# Designing an antibody against a YjgF-like protein

The target is a YjgF-like protein. The binding site spans helix residues and neighboring loops, and is rich in glutamate.

Target sequence, possibly a single domain: MSLAPVHTADAPAAVGPYSQAIKTDSLVFLSGCIPLVPATMKVIEGGIEEQTEQAFRNFQAVLKESGCQLTDVAKTTVFLQSLGDFAAVNAIYSRVFGDHKPARSCVEVAKLPLGVLFEIEGIAVLPKKA

Starting antibody Fv: VH: QVQLKESGPGLVAPSQSLSITCTVSGFSLTSYVVNWVRQPPGKGLEWLGMIRSEGDTYYNSALKSRLSISKDNSKSQVFLKMNSLHTDDTARYYCARQRLTVPAYWGQGTTLTVSS VL: DIQMTQSPASLSASVGETVTITCRASGNIRGYLAWYQQKQGKSPQLLVYYADELADGVPSRFSGSGSGTQYSLKINSLQPEDFGSYYCQHHYIPPFTFGGGTKLEIK

Structure prediction before any mutation:
Amino acid sequence: MSLAPVHTADAPAAVGPYSQAIKTDSLVFLSGCIPLVPATMKVIEGGIEEQTEQAFRNFQAVLKESGCQLTDVAKTTVFLQSLGDFAAVNAIYSRVFGDHKPARSCVEVAKLPLGVLFEIEGIAVLPKKA
Amino acid sequence: QVQLKESGPGLVAPSQSLSITCTVSGFSLTSYVVNWVRQPPGKGLEWLGMIRSEGDTYYNSALKSRLSISKDNSKSQVFLKMNSLHTDDTARYYCARQRLTVPAYWGQGTTLTVSS
Amino acid sequence: DIQMTQSPASLSASVGETVTITCRASGNIRGYLAWYQQKQGKSPQLLVYYADELADGVPSRFSGSGSGTQYSLKINSLQPEDFGSYYCQHHYIPPFTFGGGTKLEIK
Repeated sequence: MSLAPVHTADAPAAVGPYSQAIKTDSLVFLSGCIPLVPATMKVIEGGIEEQTEQAFRNFQAVLKESGCQLTDVAKTTVFLQSLGDFAAVNAIYSRVFGDHKPARSCVEVAKLPLGVLFEIEGIAVLPKKA
Repeated sequence: QVQLKESGPGLVAPSQSLSITCTVSGFSLTSYVVNWVRQPPGKGLEWLGMIRSEGDTYYNSALKSRLSISKDNSKSQVFLKMNSLHTDDTARYYCARQRLTVPAYWGQGTTLTVSS
Repeated sequence: DIQMTQSPASLSASVGETVTITCRASGNIRGYLAWYQQKQGKSPQLLVYYADELADGVPSRFSGSGSGTQYSLKINSLQPEDFGSYYCQHHYIPPFTFGGGTKLEIK
């Protein structure tokens, strides 16, 4: 019954009292990914499309380090600065997950860290060894 | 439609200074990074520097003492300035907008010749 | 600063052949590697970024691969329009240096 922290240099470093993800025996809990560029720790330049793409790149990097694929994601929570961005975000989300459709909440929030437009967190199920 | 167009003096004498203007359209300089790249005749590409959306700049280490990049957001213009020109600075000069940290949209370039 | 070593400097191949161009970084660039095509007299065109992701509109016969310090661009089933020069560039931490280039000539 131990919790294993996940860390990769391919996603933004954890700069506070949290881990990029926590692995249990069967589940992975992924911290909220915002559109930081891992190499510089700066918000990616561009609008909602660039920010959504960068945040998903960060999310996928943490998933990979956790031993998971996108098809292992059971739940996502999407935080938007504005629901006016929903259609643009949803187009990218659909492209990233393809035919896989995790359970999802999507909400508008008062503020996101560093004034970003998009954040995503998730829960994945660890695949069984063959 | 993202477009970038470089303009400059064409011919400059050694020891003089260069100013090249990149005029952009289809995007805001307050939201995107612009890079400068040059290519001497018959040679490869050389990264010169960039200016980020917030105005911070980065330069090629070997050329840093001679380079200055600035912009005017309201005029949609980015400026490359280079002092103490040498004949080795003869090249085609490009500006390019980044997408996801990579220069993705390029201007056609403008040729600078440094000659007596 | 990270330096990029690109090989070969020139390459001749026939239409329909498969070719590979390589690029080595002097330090770990963590997959932040781009490939460009430049036809004579034209601006560079982005082909690949993040080592293996195709830019919009790039034919699927192009593919990138690699990690750490070793990267490759593969062109399957060469077409007449593929001849020209190819450059790698890292986009990790500035300065964003380029490789020396590869001139691809069609036999």

Binder residues are marked HC (heavy chain) or LC (light chain) and numbered sequentially along each chain; unmarked residues belong to the target. Every structure and binding change here is computed, and none has been checked by experiment. Each design is compared with the parent sequence, the best so far.

## HC p.Arg97Ile/p.Arg99Lys

Is this design predicted to be stickier to the target?

Result: No, less sticky. In CDR-H3, HC Arg99 forms a salt bridge with Glu53, whereas lysine pairs with Glu50 instead. HC Ile97 loses arginine's faint contact with Glu50. Giving up Glu53 and a positive charge beside this acidic helix may both cost something.

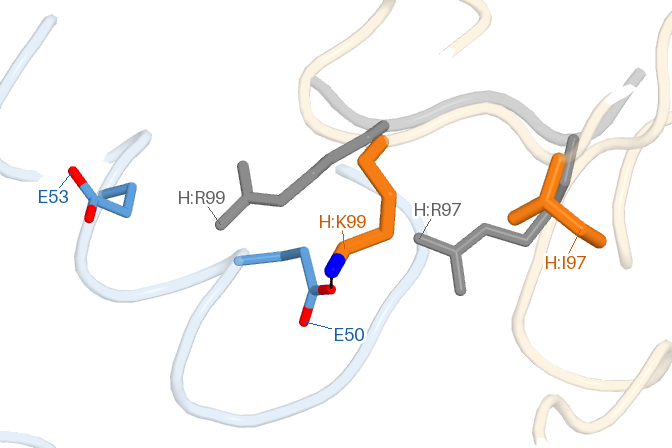
HC p.Arg97Ile/p.Arg99Lys near Glu50 and Glu53, with old side chains gray, new ones orange and target residues blue. Here and below, any dashes link polar atoms that lie close in one sampled model; some don't hold up in repeat predictions, and the text doesn't count them.

## HC p.Ser31Asn/p.Glu54Asp

Do these mutations strengthen predicted binding?

Result: Yes, they strengthen it, and this becomes the parent sequence. HC Asn31 in CDR-H1 keeps serine's backbone hydrogen bond to Gly46. In CDR-H2, HC Asp54 grazes Lys42, where glutamate had no steady contact. Such small differences do not clearly explain the gain.

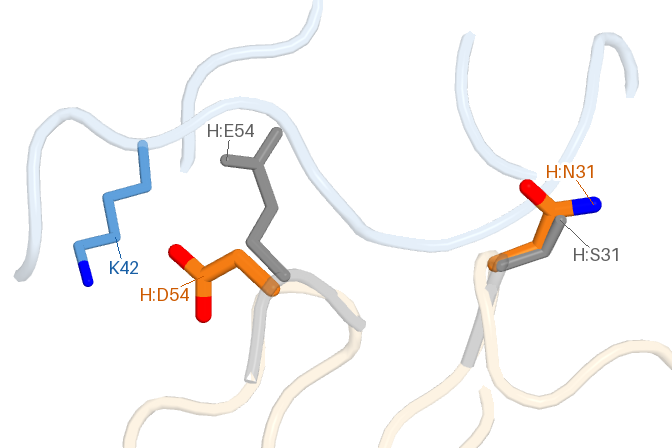
HC p.Ser31Asn/p.Glu54Asp, shown with Lys42.

## HC p.Val33Ile and LC p.Tyr49Trp/p.Tyr50Leu

How does this design look for predicted binding?

Result: Very poor; it deteriorates sharply. In the parent sequence, HC Val33 (CDR-H1) rests against Glu45, LC Tyr50 (CDR-L2) lies against Arg57, and framework LC Tyr49 skims that arginine. The variant cannot be placed reliably on the target, so its contacts are unknown.

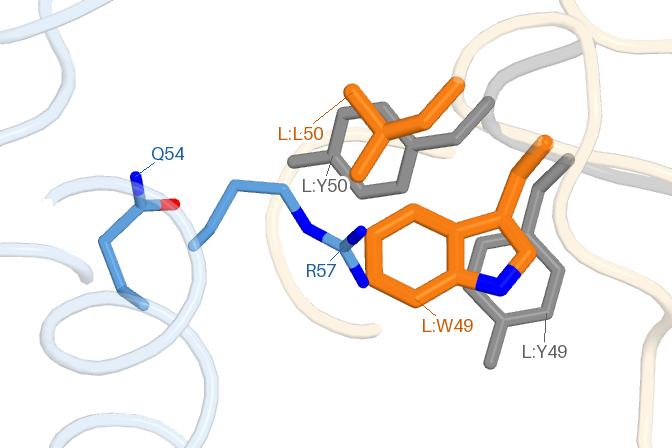
LC p.Tyr49Trp/p.Tyr50Leu, shown with Gln54 and Arg57.

## HC p.Ser53Asn and LC p.Tyr92Phe

Do these mutations make the modelled binder stickier?

Result: No, far less sticky. HC Ser53 (CDR-H2) hydrogen-bonds to Glu45, and LC Tyr92 (CDR-L3) touches Ala39. Both mutations remove a hydroxyl, but no dependable binding arrangement emerges to show which matters.

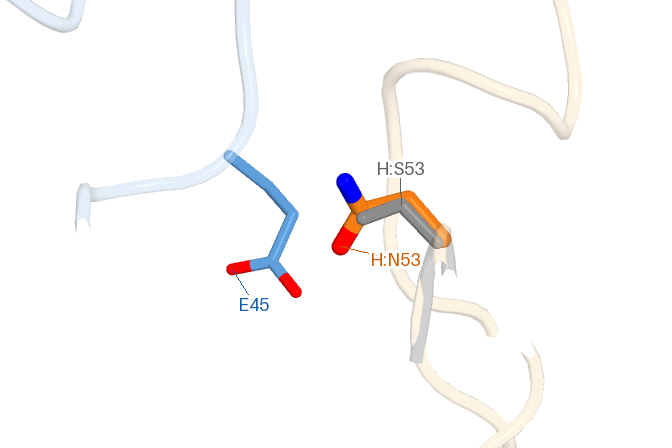
HC p.Ser53Asn near Glu45, with the variant overlaid on the earlier design's pose.

## HC p.Asp56Lys/p.Arg99Phe

Is this pair expected to strengthen binding?

Result: No, binding gets much weaker. Reversing the charge of HC Asp56 in CDR-H2 removes its salt bridge with Lys42. HC Phe99 leans on Glu50 but cannot replace arginine's bridge to Glu53. Losing both charge pairs probably explains the drop.

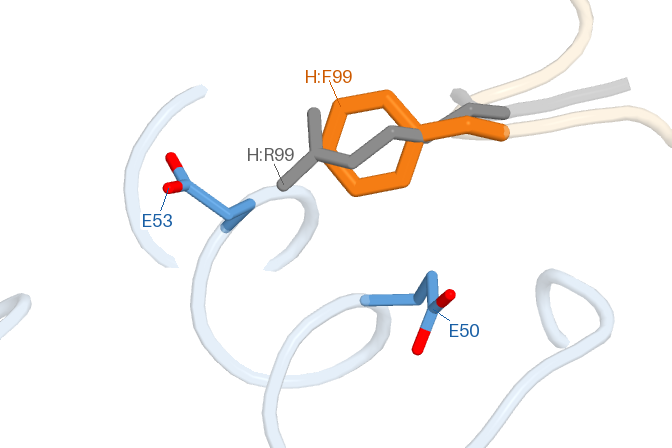
HC p.Arg99Phe, shown with Glu50 and Glu53.

## HC p.Tyr32Leu/p.Arg99His

What is the predicted outlook for this design?

Result: Very poor; binding falls steeply. HC Tyr32 in CDR-H1 covers Gly46 and Glu50 and hydrogen-bonds to the latter, while leucine only brushes Glu45. HC His99 makes its own hydrogen bond to Glu50, apparently too little to offset losing the ring and the Glu53 bridge.

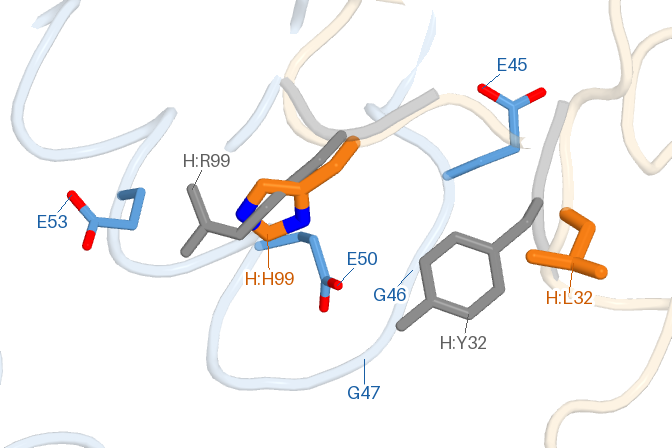
HC p.Tyr32Leu/p.Arg99His, shown with Glu45, Gly46, Gly47, Glu50 and Glu53.

## HC p.Val33Ser/p.Pro103Met

Is this design predicted to be stickier?

Result: Yes, stickier, and both mutations carry forward. Valine merely touches Glu45, whereas HC Ser33 makes hydrogen bonds to it, one involving backbone. HC Ser53 adds a backbone bond to Glu45, and HC Arg99 now bridges Glu50 too, although HC Arg97 loses its Glu50 bridge and HC Thr101 leaves Val37. HC 103 in CDR-H3 has no steady target contact either way, so serine is the likelier, though unproven, contributor.

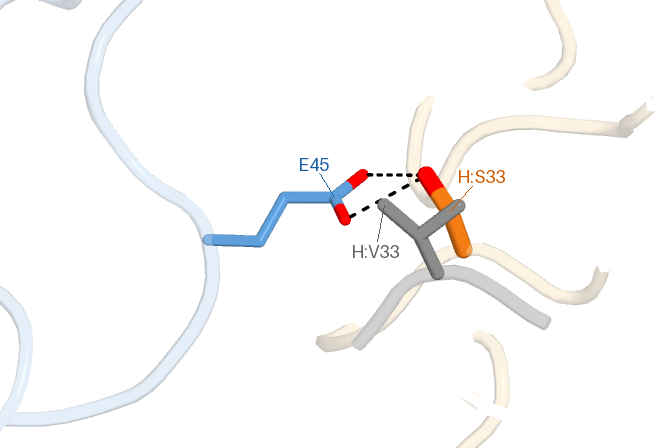
HC p.Val33Ser beside Glu45.

## HC p.Tyr32Phe/p.Asp54Gly

Do these mutations strengthen computed binding?

Result: No, it gets much weaker. HC Phe32 still touches Glu50 but lacks the hydroxyl to bond with it, and loses Gly46. HC Gly54 gives up a slight contact with Lys42 and may loosen its loop.

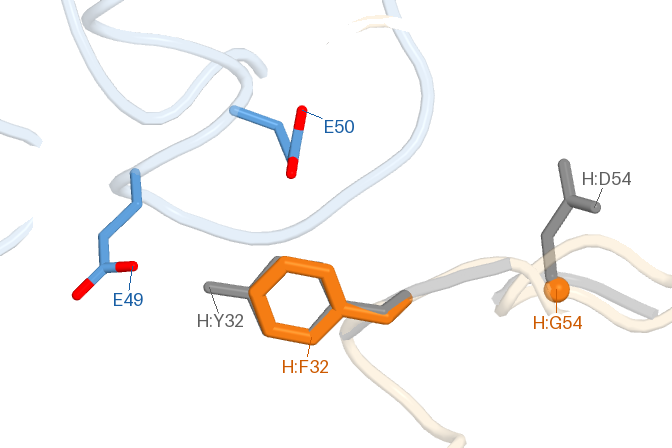
HC p.Tyr32Phe/p.Asp54Gly with Glu49 and Glu50, the old binder overlaid on the new pose.

## HC p.Gln98Glu and LC p.Ile93Thr

How does this pair look for predicted binding?

Result: Unremarkable, with binding about unchanged, so the parent sequence stays. In CDR-H3, glutamine's marginal contact with Glu45 gives way to a nearby like charge, seemingly tolerated here. LC Thr93 in CDR-L3 touches Ala39 as isoleucine does.

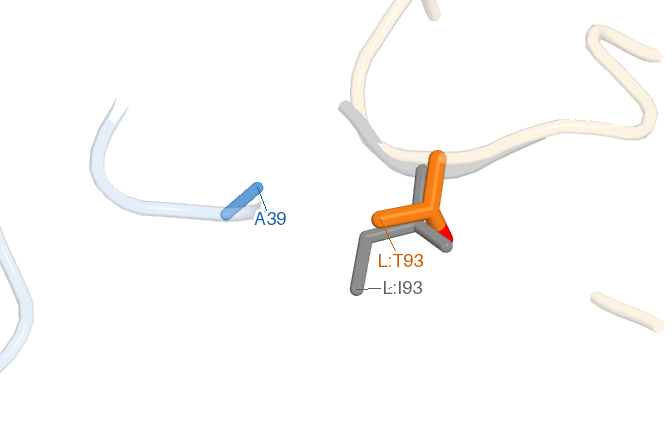
LC p.Ile93Thr beside Ala39.

## LC p.Arg30Lys/p.Tyr50Val

Do these mutations make the modelled binder stickier?

Result: No, far less sticky. LC Lys30 in CDR-L1 keeps arginine's salt bridge with Asp10 but loses its contact with Ala9. LC Val50 still meets Arg57, though without an aromatic face for the arginine to lie against. Either loss could contribute.

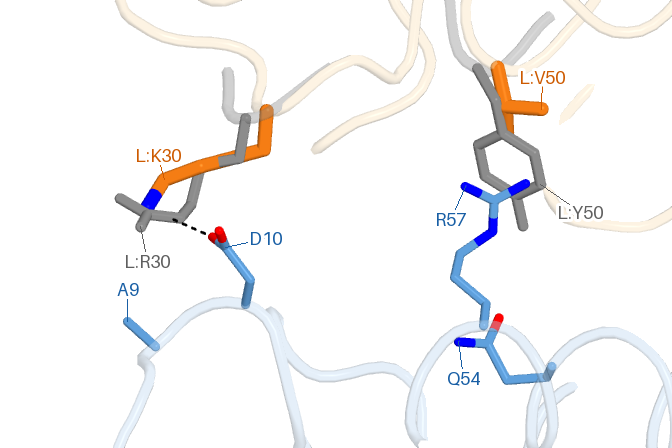
LC p.Arg30Lys/p.Tyr50Val, shown with Ala9, Asp10, Gln54 and Arg57.

## HC p.Tyr32Phe and LC p.Tyr50Asp

Is this pair expected to strengthen binding?

Result: No, binding gets weaker. HC Phe32 keeps both Gly46 and Glu50 this time, but again lacks the hydrogen bond. LC Asp50 trades ring contact for a salt bridge with Arg57, and LC Ile93 leaves Ala39. The new charge pair apparently does not cover the losses.

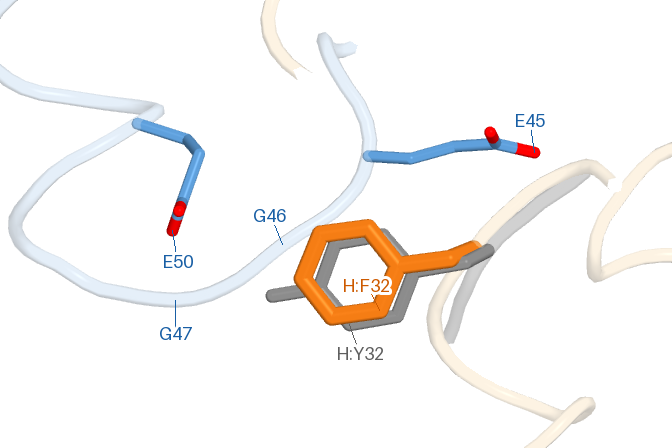
HC p.Tyr32Phe, shown with Glu45, Gly46, Gly47 and Glu50.

## LC p.Tyr32Asp/p.Tyr49Met/p.Ile93Thr

How does this design look for predicted binding?

Result: Promising: binding improves, and all three mutations join the parent sequence. LC Asp32 in CDR-L1 drops tyrosine's glancing contacts with Pro38 and Arg57. Neither residue at LC 49 steadily touches the target here, and LC Thr93 keeps Ala39. The contacts leave the gain unexplained.

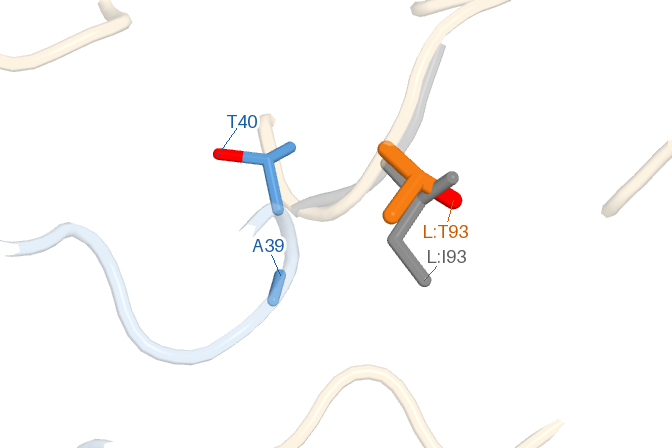
LC p.Ile93Thr, shown with Ala39 and Thr40.

## HC p.Tyr32Asp/p.Arg99Lys

Is this design predicted to be stickier?

Result: No, far less sticky. HC Asp32 loses tyrosine's hold on Glu50 and only skims Glu45 and Gly46, bringing negative charge to an acidic surface. HC Lys99 bridges Glu50 alone, where arginine also engages Glu53. HC Arg52 loses its Glu45 bridge, and HC Leu100 leaves Glu53.

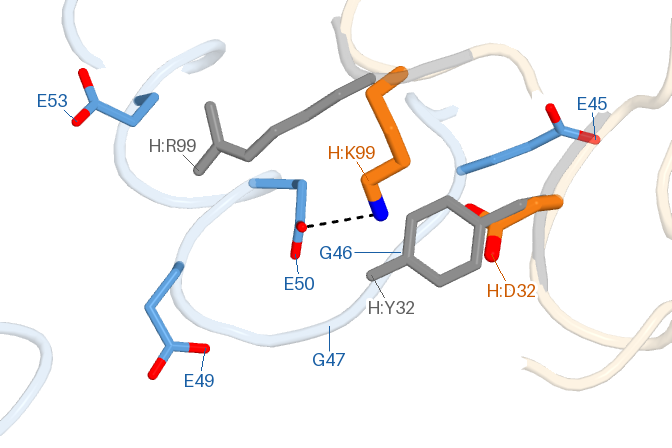
HC p.Tyr32Asp/p.Arg99Lys, shown with Glu45, Gly46, Gly47, Glu49, Glu50 and Glu53.

## HC p.Asn31Tyr/p.Ser53Asp

Do these mutations strengthen computed binding?

Result: No, it gets weaker. HC Tyr31 preserves the backbone bond to Gly46. HC Asp53 replaces serine's hydrogen bonds to Glu45 with a like charge, the likelier problem. HC Gln98 gains a hydrogen bond to Glu45, but HC Arg52 loses its salt bridge there.

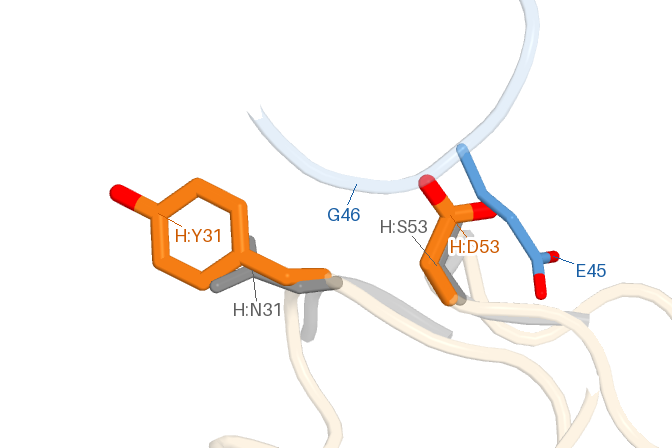
HC p.Asn31Tyr/p.Ser53Asp, shown with Glu45 and Gly46.

## HC p.Ser53Ala/p.Arg99Trp and LC p.Tyr50Glu

What is the predicted outlook for this design?

Result: Very poor; binding deteriorates sharply. HC Ala53 keeps the backbone bond to Glu45 but loses the hydroxyl's. HC Trp99 rests on Glu50 with neither of arginine's salt bridges. LC Glu50 stays against Arg57 and adds a bridge, which seems unable to compensate.

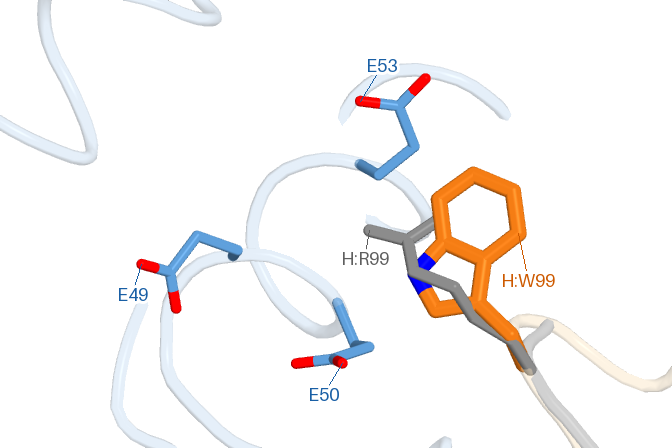
HC p.Arg99Trp, shown with Glu49, Glu50 and Glu53.

## HC p.Ser53Phe/p.Arg99Tyr and LC p.Glu53Asp

Do these mutations make the modelled binder stickier?

Result: No, less sticky. HC Phe53 and HC Tyr99 touch Glu45 and Glu50 respectively, but forfeit the hydrogen bonds and salt bridges, suggesting that bulk is no substitute. HC Arg52 again loses its Glu45 bridge as HC Gln98 gains a hydrogen bond. LC Asp53 in CDR-L2 preserves glutamate's bridge to Arg57.

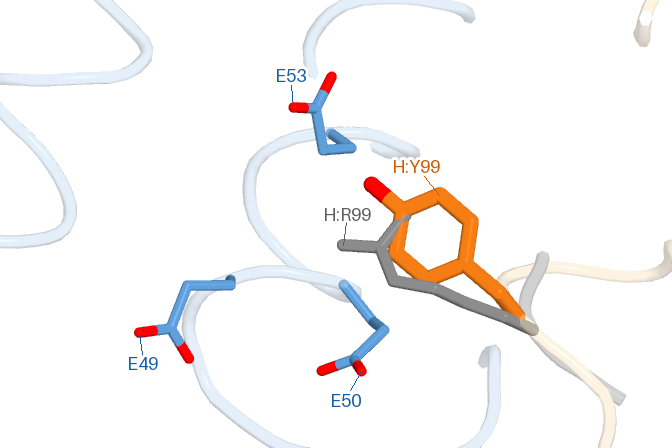
HC p.Arg99Tyr, shown with Glu49, Glu50 and Glu53.

## HC p.Ser33Arg/p.Asp56Gln

Is this pair expected to strengthen binding?

Result: No, binding gets much weaker, and no trustworthy complex emerges. Arginine may be too large for the spot where HC Ser33 bonds to Glu45, despite its complementary charge. HC Gln56 lacks the charge that pairs aspartate with Lys42.

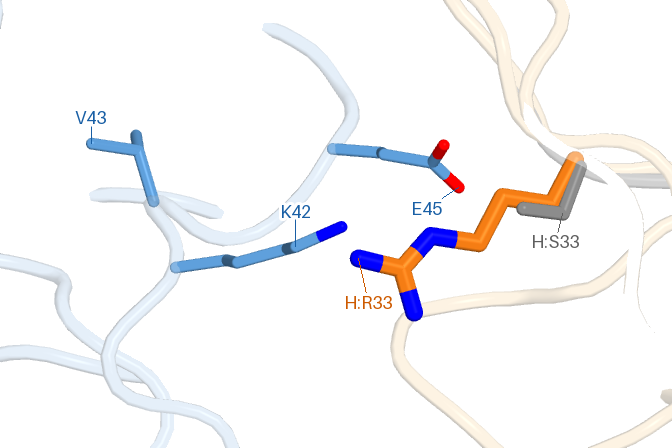
HC p.Ser33Arg with Lys42, Val43 and Glu45, the variant overlaid on the earlier design's pose.

## The final design and what the target wants

The best design carries HC p.Ser31Asn/p.Val33Ser/p.Glu54Asp/p.Pro103Met and LC p.Tyr32Asp/p.Tyr49Met/p.Ile93Thr. It is predicted to bind far better than the start, with a confidently modelled interface.

Final sequence: VH: QVQLKESGPGLVAPSQSLSITCTVSGFSLTNYSVNWVRQPPGKGLEWLGMIRSDGDTYYNSALKSRLSISKDNSKSQVFLKMNSLHTDDTARYYCARQRLTVMAYWGQGTTLTVSS VL: DIQMTQSPASLSASVGETVTITCRASGNIRGDLAWYQQKQGKSPQLLVMYADELADGVPSRFSGSGSGTQYSLKINSLQPEDFGSYYCQHHYTPPFTFGGGTKLEIK

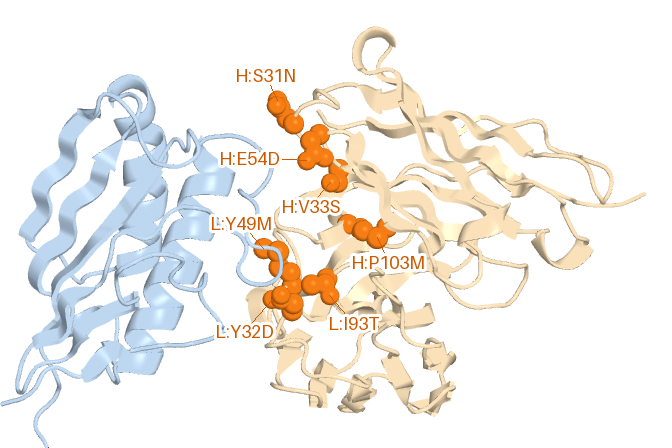
The final complex, with the target pale blue, the binder pale orange and side chains that differ from the start as orange spheres.

Because mutations always come in groups, preferences at single positions are inferences. Around Glu45, the predictions favor small hydrogen-bonding serines at HC 33 and HC 53, alongside HC Arg52. The backbone of HC 31 holds Gly46, while HC Asp56 and HC Tyr58 engage Lys42.

On the acidic helix, they favor tyrosine at HC 32, with both ring and hydroxyl, and arginine at HC 99, spanning Glu50 and Glu53. HC Leu100 adds nonpolar contact with those glutamates and Ile44. In the light chain, they favor LC Tyr50 and an acidic LC 53 against Arg57, LC Arg30 at Ala9 and Asp10, and LC Tyr92 and LC Thr93 against Ala39.

The predictions argue against bulky residues at HC 33 or HC 53, acids at HC 32 or HC 53, and removing the negative charge at HC 56. Every design that replaces HC Tyr32, HC Ser53, HC Arg99 or LC Tyr50 is predicted to bind less well, even when the replacement is chemically similar or forms a new salt bridge.